# Editing a nanobody against a bacterial Mtc1 family protein

Target, a bacterial Mtc1 family protein: MAWTWRFEKSDGTETEPALQPEEFPTQGDAESWIGEYWKELLEGGAAQVTLFEDSTKIYGPMSLQADGA

Starting nanobody, numbered sequentially along its chain: QVQLVESGGGLVQAGDSLRVSCAGSGFPFAGKGMGWFRQAPGKEREFVASIDIFEKTLYADSVRGRFTISRDNAESMMYLQMNSLKPEDTAVYYCAAQKYYSEYMDEPESYDYWGQGTQVTVSS

Predicted complex (target, then binder):
């Protein structure tokens, strides 16, 4: 099982993140990583993120941007 | 060993402010959705406030504008600042954390870890 993040611009198109993670062995590891680095990712141009287990979307997109901008 | 421990409860008068705290151990706070719930005698546990992975907040209508949730991941702390307290706010306040993220931040069933609660009593 490989847990990965897809990084997107606000229009939903995929973008290269400022920090490129490896695959994670668990959902908890993936979530801890994004919780640690989301501000840096936002500053680097990612606007939303989607979580996958292998090829299966688990949830997302979740916006990194403040609501009501 | 996951633990959540609330503190800061007490007896106050209507109109007062009080800050309750939740200290966590045994897990990283980063990456966890977290929330506050409360339960008054004879009532169901009810949602108060939540804060997600990206610090987005949600409040029950009954507390919106009076309560503020915040988190300090580096210190493994979550806080609830309660202003303009009313007798209706009297309850045991519980902090809770999700094992895995769930968008249903206002539902107690989406939370896996719970503290023991801290009593807040607001006298008129």
């Amino acid at each position: 099982m490989a847990w990965t993040w897809r990084f997107e611009k606000s229009d939903g198109t995929e973008t290269e993140p400022a920090l490129q993670p490896e695959e994670f062995p668990t959902q908890g590891d993936a979530e801890s990583w994004i919780g640690e680095y989301w501000k840096e990712l936002l500053e680097g141009g990612a606007a939303q993120v989607t979580l996958f287990e292998d090829s299966t979307k688990i949830y997302g997109p979740m916006s990194l941007q403040a609501d009501g901008a | 060993q996951v633990q959540l421990v609330e503190s800061g409860g007490g007896l106050v008068q209507a109109g007062d402010s009080l800050r309750v705290s939740c200290a966590g151990s045994g897990f990283p706070f980063a990456g966890k959705g977290m929330g506050w719930f409360r339960q008054a005698p004879g009532k169901e546990r009810e949602f108060v406030a939540s804060i997600d992975i990206f610090e987005k907040t949600l409040y029950a209508d009954s507390v919106r504008g009076r309560f503020t949730i915040s988190r300090d991941n580096a210190e493994s702390m979550m806080y609830l600042q309660m202003n303009s307290l009313k007798p209706e706010d009297t309850a045991v306040y519980y902090c809770a954390a999700q094992k895995y993220y769930s968008e249903y931040m206002d539902e107690p069933e989406s939370y896996d870890y719970w503290g023991q609660g801290t009593q807040v009593t607001v006298s008129s």

All structures and binding outcomes here were computed, and none was measured.

## Candidate 1

Pro28→Leu/Phe54→Ile changed two binder loops. Pro28 in CDR1 grazed target Ser32, while Phe54 in CDR2 nestled among target Ile34, Trp38, Val49, Met62 and Leu64. The outcome was a predicted loss of binding, so the starting sequence remained the working design.

Leu28 rested against target Asp29 and Ser32, but Ile54 reached only target Trp38 and Leu64, and neighboring links to target Lys39 and Gln65 disappeared. The smaller, branched isoleucine probably underfilled this hydrophobic patch.

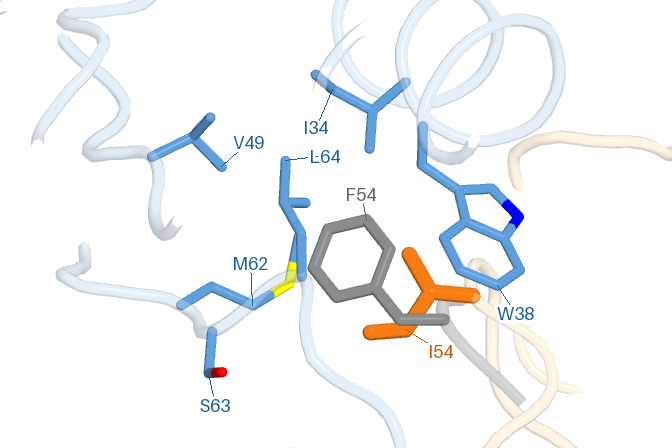
Phe54→Ile, with the old side chain gray, the new one orange, and target residues including Trp38 and Leu64 blue. Here and below, any dashes link polar atoms that lie close in one sampled model; the text follows the consensus of the predictions, so the two can differ.

## Candidate 2

Next came Glu55→Leu/Tyr101→Thr. Binder Glu55 leaned on target Trp38 and formed a salt bridge with target Lys39. Tyr101 in CDR3 lay against target Tyr59 and Met62, its backbone hydrogen-bonded to target Glu31. Under these edits, predicted affinity fell sharply.

The binder could not be placed reliably. Losing the charge pair, the large side chain at 101, or both may have been responsible.

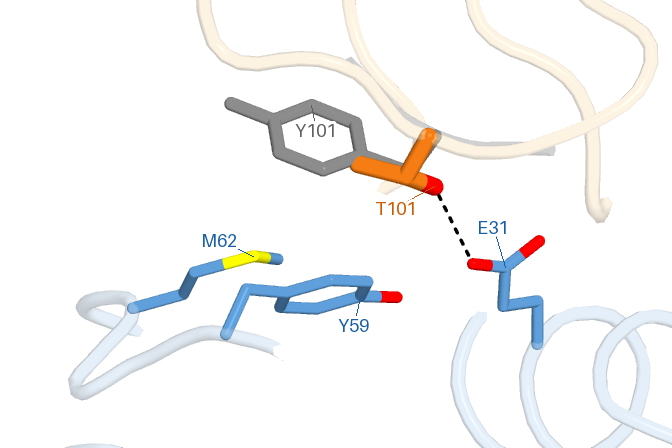
Tyr101→Thr beside target Glu31, Tyr59 and Met62.

## Candidate 3

Lys56→Gln/Tyr100→Phe edited CDR2 and CDR3. Binder Lys56 hydrogen-bonded to the target backbone at Ser63 and Gln65 and paired with target Asp67, while binder Tyr100 touched target Gln27. Against the working design, this candidate tied on predicted affinity and was not kept.

Phe100 still met target Gln27, suggesting that the hydroxyl was dispensable. Gln56 traded lysine's polar links for contact with target Ala66, apparently at little cost.

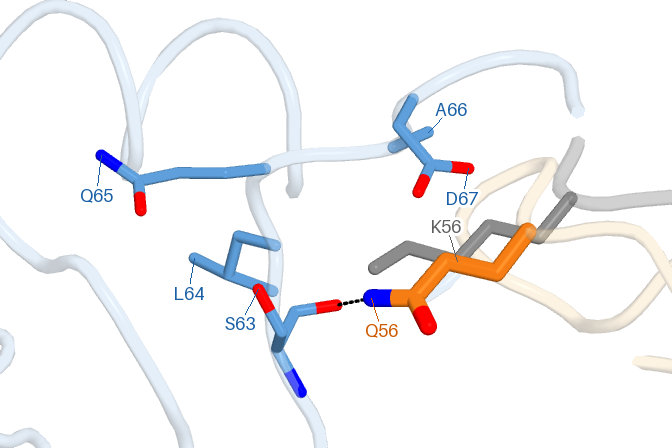
Lys56→Gln along the target loop from Ser63 to Asp67.

## Candidate 4

Asp52→Tyr/Tyr101→Glu replaced a CDR2 residue with no lasting target contact and the ring lying on target Tyr59 and Met62. When the pair was introduced, modelled binding was greatly weakened.

No dependable pose emerged. A glutamate at 101 might be repelled by target Glu31, though the added bulk at 52 could also have disturbed CDR2.

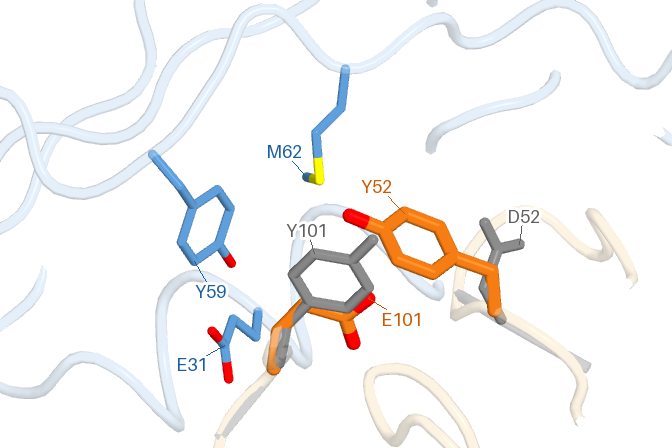
Asp52→Tyr/Tyr101→Glu with target Glu31, Tyr59 and Met62.

## Candidate 5

Pro28→Arg/Tyr100→Asn swapped the proline skimming target Ser32 and the tyrosine against target Gln27. In predicted binding, this made the binder superior, and it became the working design.

Arg28 also only brushed target Ser32. Asn100 kept the contact with target Gln27 and added a hydrogen bond to target Glu31. An amide donating to a carboxylate plausibly explains the gain, although the edits were not tested separately.

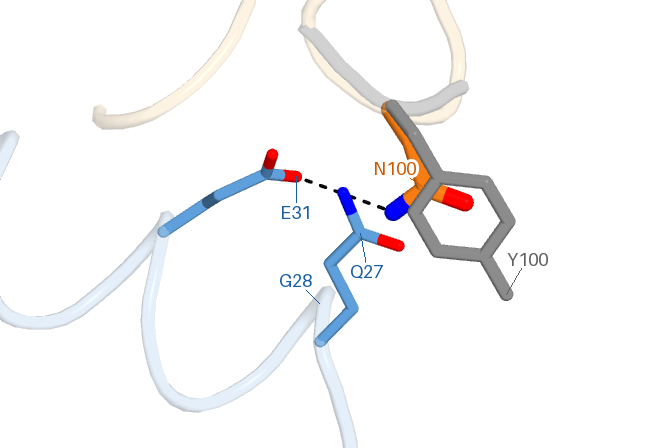
Tyr100→Asn near target Gln27, Gly28 and Glu31.

## Candidate 6

Asn100→Tyr/Tyr101→Lys changed both CDR3 residues that hydrogen-bonded to target Glu31. The outcome was a large loss of predicted binding.

Tyr100 touched target Gln27, and Lys101 lay on target Tyr59 and Met62, but neither bonded to target Glu31. That loss probably outweighed new contacts from binder Ala30 to target Glu36 and from binder Ile53 to target Trp38.

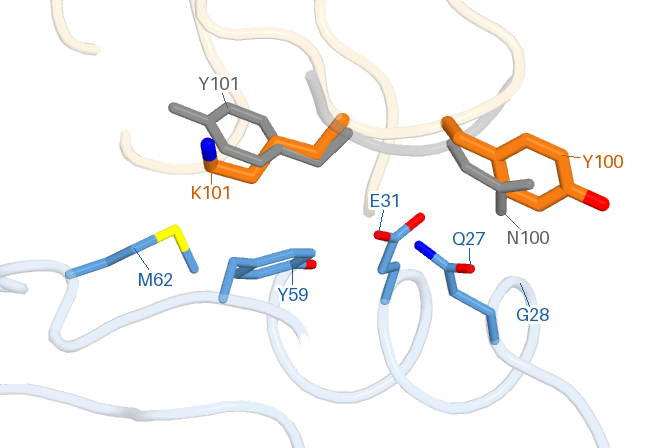
Asn100→Tyr/Tyr101→Lys with target Gln27, Glu31, Tyr59 and Met62.

## Candidate 7

Phe54→Glu altered only the binder residue seated in the patch around target Trp38 and Leu64. Under this edit, computed affinity dropped steeply.

The prediction gave no trustworthy placement. Burying a carboxylate among nonpolar side chains costs it its water without supplying a partner, which likely explains the result.

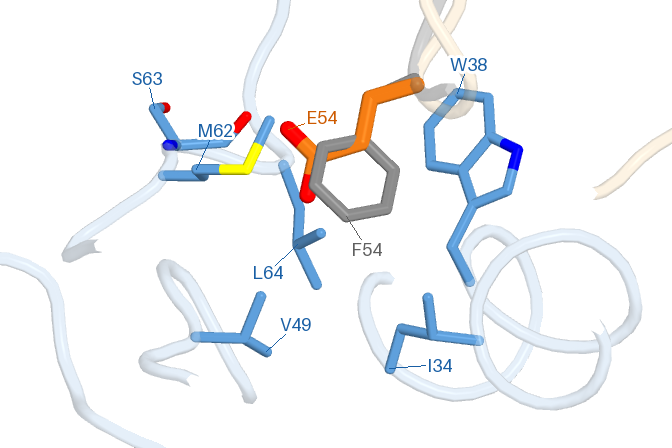
Phe54→Glu, laid onto the earlier design's pose, among target Ile34, Trp38, Met62 and Leu64.

## Candidate 8

Phe54→His/Glu55→Asp kept a ring at the hydrophobic patch and an acid at the position that paired with target Lys39. Against the working design, the candidate lost heavily on predicted affinity.

Its binding geometry was uncertain. Histidine is more polar than phenylalanine and aspartate is shorter than glutamate, so either could have loosened CDR2's hold.

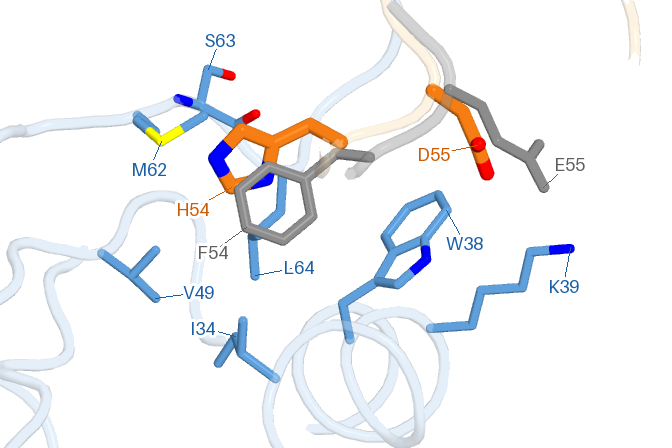
Phe54→His/Glu55→Asp, superimposed on the earlier design's pose, near target Trp38, Lys39 and Leu64.

## Candidate 9

Asn100→Gly edited the residue contacting target Gln27 and Glu31. When it was introduced, predicted binding was much weakened.

Gly100 made no consistent target contact, although the backbone of binder Ile53 gained a hydrogen bond to target Trp38. This single edit suggests that the asparagine side chain mattered, and glycine may also have made CDR3 floppier.

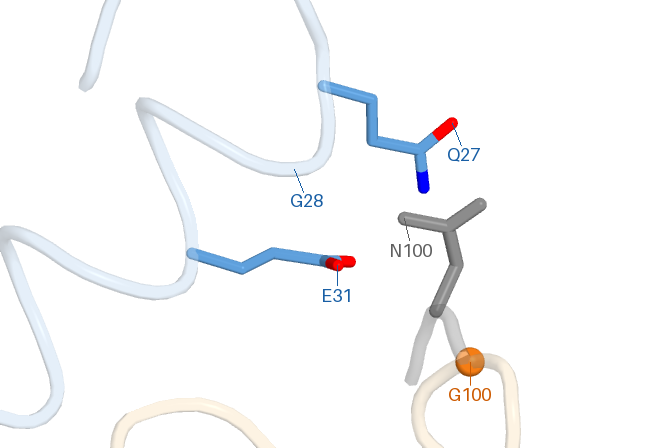
Asn100→Gly beside target Gln27, Gly28 and Glu31.

## Candidate 10

Lys56→His replaced the lysine that paired with target Asp67 and bonded to the backbone of target Ser63 and Gln65. The edit was predicted to make the binder superior to the working design, and it was carried forward.

His56 settled against target Ser63 and Asp67 and kept the bond to target Gln65. The backbone of binder Thr57 gained a hydrogen bond to target Asp67. The compact ring perhaps let the loops fit more closely, making up for the salt bridge.

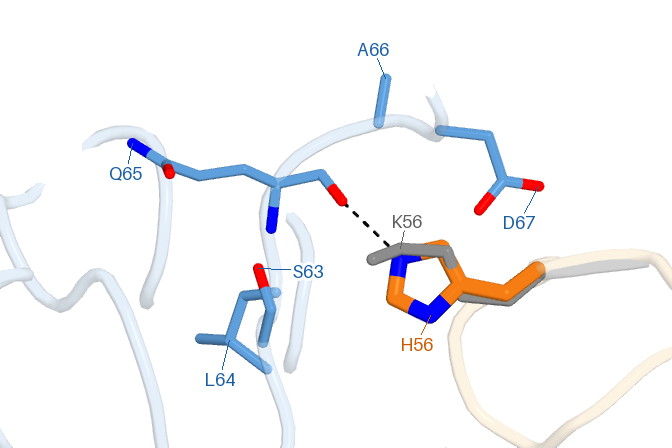
Lys56→His beside target Ser63, Gln65 and Asp67.

## Candidate 11

Gly31→His/Phe54→Leu changed a CDR1 glycine that skimmed target Glu31, Ser32 and Gly35, along with the ring in the hydrophobic patch. The outcome was a large loss of modelled binding.

No reliable complex was predicted. Histidine may have crowded the target helix, while leucine offered less surface than phenylalanine.

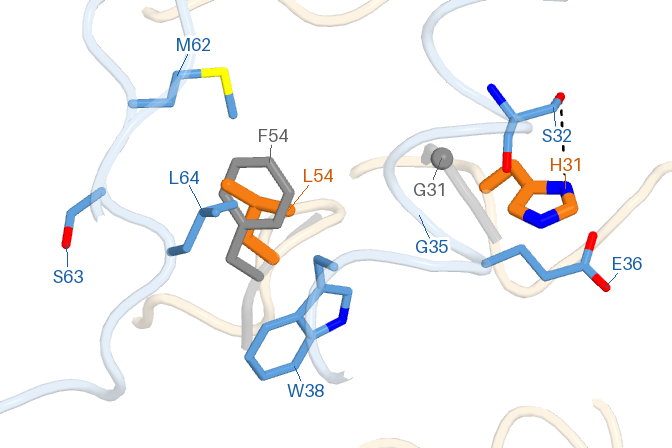
Gly31→His/Phe54→Leu with target Ser32, Gly35, Trp38 and Leu64.

## Candidate 12

Phe54→Tyr/Thr57→Ile added a hydroxyl to that same ring and replaced the threonine whose backbone bonded to target Asp67. Under these edits, expected affinity moved far downward.

The pose was unresolved. The patch may not accommodate a hydroxyl, or isoleucine may have reshaped CDR2.

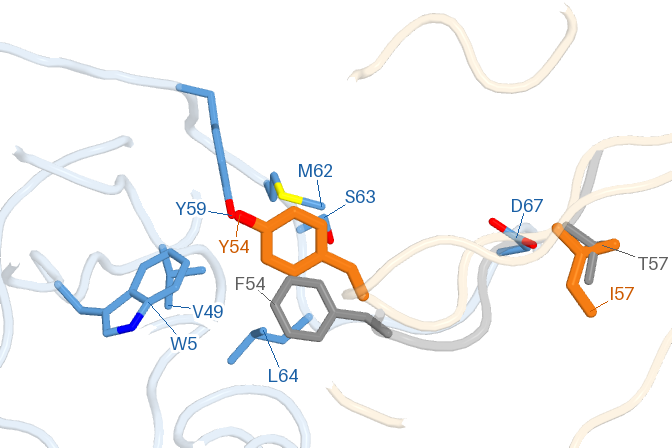
Phe54→Tyr/Thr57→Ile, laid onto the earlier design's pose, near target Val49, Met62, Leu64 and Asp67.

## Candidate 13

Phe54→Leu/Asn100→His revisited the ring in the patch and the amide bonded to target Glu31. Against the working design, this candidate lost on predicted affinity.

His100 preserved that bond, and binder Arg28, Ala30 and Ile53 gained packing. Leu54 covered most of the patch but missed target Val49, so its shorter reach is a plausible cause. The milder loss than in candidate 11 hints that His31 had done harm there.

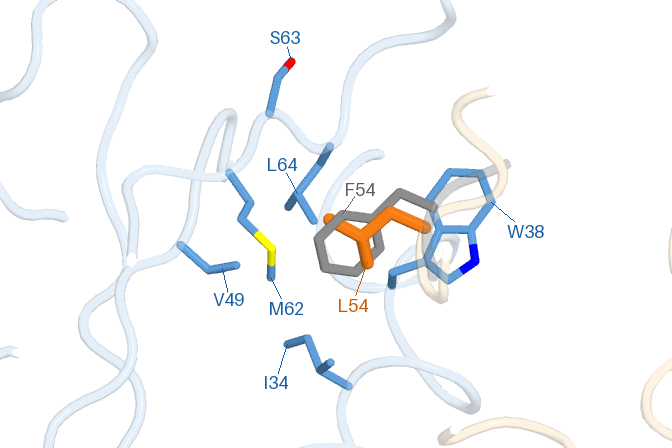
Phe54→Leu among target Ile34, Trp38, Val49, Met62 and Leu64.

## Candidate 14

Glu55→Tyr/Asn100→Tyr replaced the binder's partners for target Lys39 and Glu31. With both introduced, computed binding was weakened.

Tyr55 still leaned on target Trp38 and Tyr100 on target Gln27, but the salt bridge and hydrogen bond were gone. Packing, even with added contacts from binder Arg28 and Ile53, apparently could not replace those polar links.

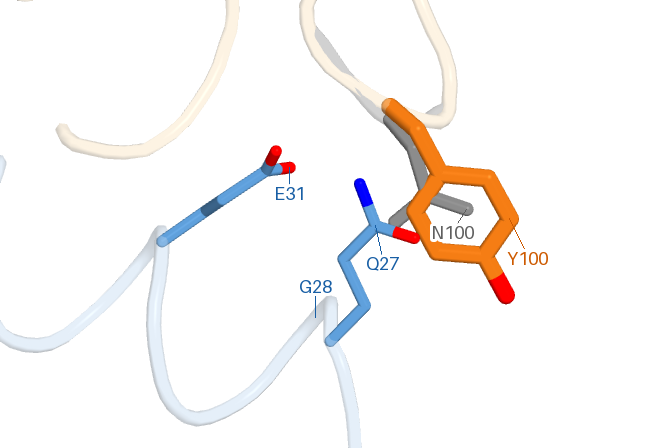
Asn100→Tyr near target Gln27, Gly28 and Glu31.

## Candidate 15

Tyr101→Phe took the hydroxyl off the ring lying on target Tyr59 and Met62. In predicted binding, this left the binder on par with the working design, which was retained.

Phe101 preserved that packing and the backbone bond to target Glu31, so the hydroxyl probably contributed little.

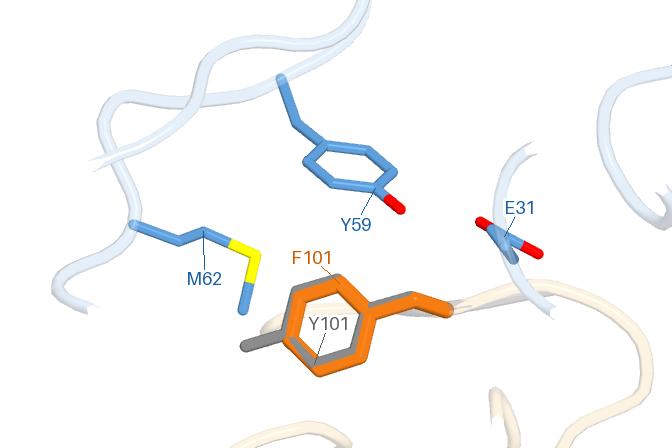
Tyr101→Phe with target Glu31, Tyr59 and Met62.

## Candidate 16

Gly31→Tyr/Glu55→Ser changed the glycine beside the target helix and the glutamate contacting target Trp38 and Lys39. The outcome was a severe loss of predicted binding.

The binder found no convincing position. Tyrosine may have been too large for the space, and serine cannot form a salt bridge.

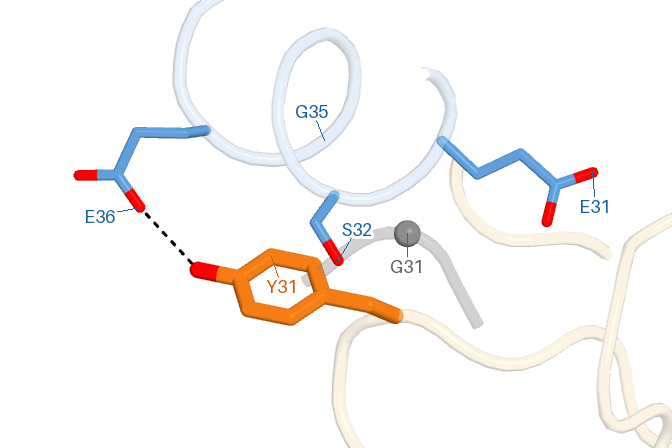
Gly31→Tyr beside target Glu31, Ser32, Gly35 and Glu36.

## Candidate 17

Arg28→His/Tyr101→Arg edited CDR1 and CDR3. Binder Arg28 by now formed a salt bridge with target Glu36, while binder Tyr101 still engaged target Glu31, Tyr59 and Met62. Under these edits, predicted affinity moved upward, and both were kept.

His28 rested on target Ser32, and the backbone of binder Ile53 bonded to target Trp38. Arg101 retained tyrosine's packing and backbone bond. Its flat guanidinium group may mimic a ring in a way lysine cannot, while offering positive charge near target Glu31. The contacts do not reveal which edit drove the gain.

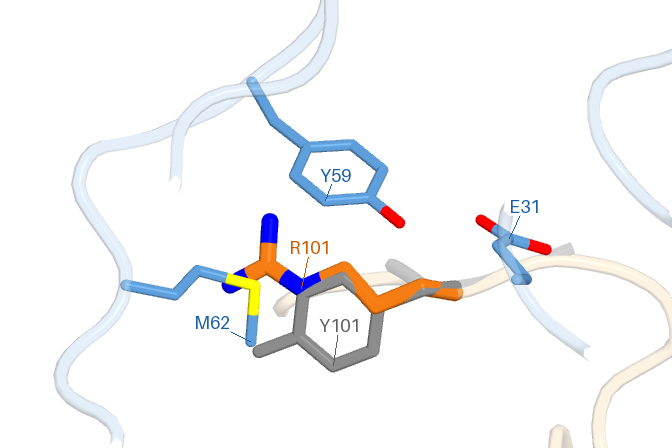
Tyr101→Arg beside target Glu31, Tyr59 and Met62.

## What the predictions favor

Candidate 17 was the best design, predicted to bind far better than the start. It carried Pro28→His/Lys56→His/Tyr100→Asn/Tyr101→Arg.

Final sequence: QVQLVESGGGLVQAGDSLRVSCAGSGFHFAGKGMGWFRQAPGKEREFVASIDIFEHTLYADSVRGRFTISRDNAESMMYLQMNSLKPEDTAVYYCAAQKNRSEYMDEPESYDYWGQGTQVTVSS

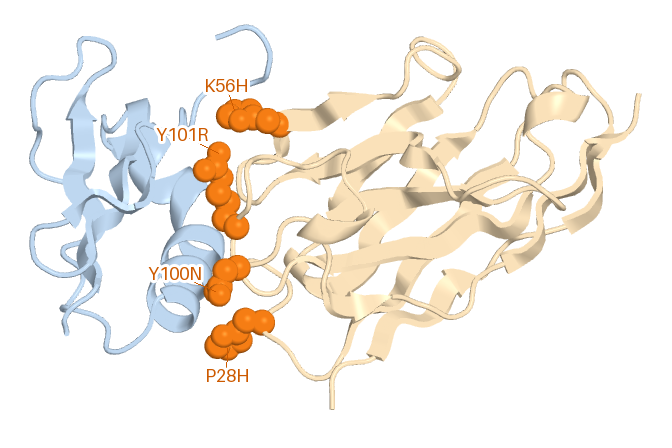
The final complex, with the target pale blue, the binder pale orange, and side chains that differ from the start as orange spheres.

The predictions favor phenylalanine at binder position 54, filling the hydrophobic patch around target Trp38. Every candidate that replaced it fared worse, though only glutamate was tested alone. Nearby, they favor binder Glu55 opposite target Lys39, and binder His56 against the target's Ser63 to Asp67 loop.

In CDR3, they favor hydrogen bonds to target Glu31, with a donor such as asparagine at 100. Position 101 suited a large side chain with a flat group (tyrosine, phenylalanine or arginine) lying on target Tyr59 and Met62. Binder position 28 seemed more permissive, though it was never edited alone.

Glycine at 100 and an acid at 54 are the clearest things to avoid. Paired edits also argue against bulky residues at binder position 31, losing the salt bridge at 55, and threonine, glutamate or lysine at 101.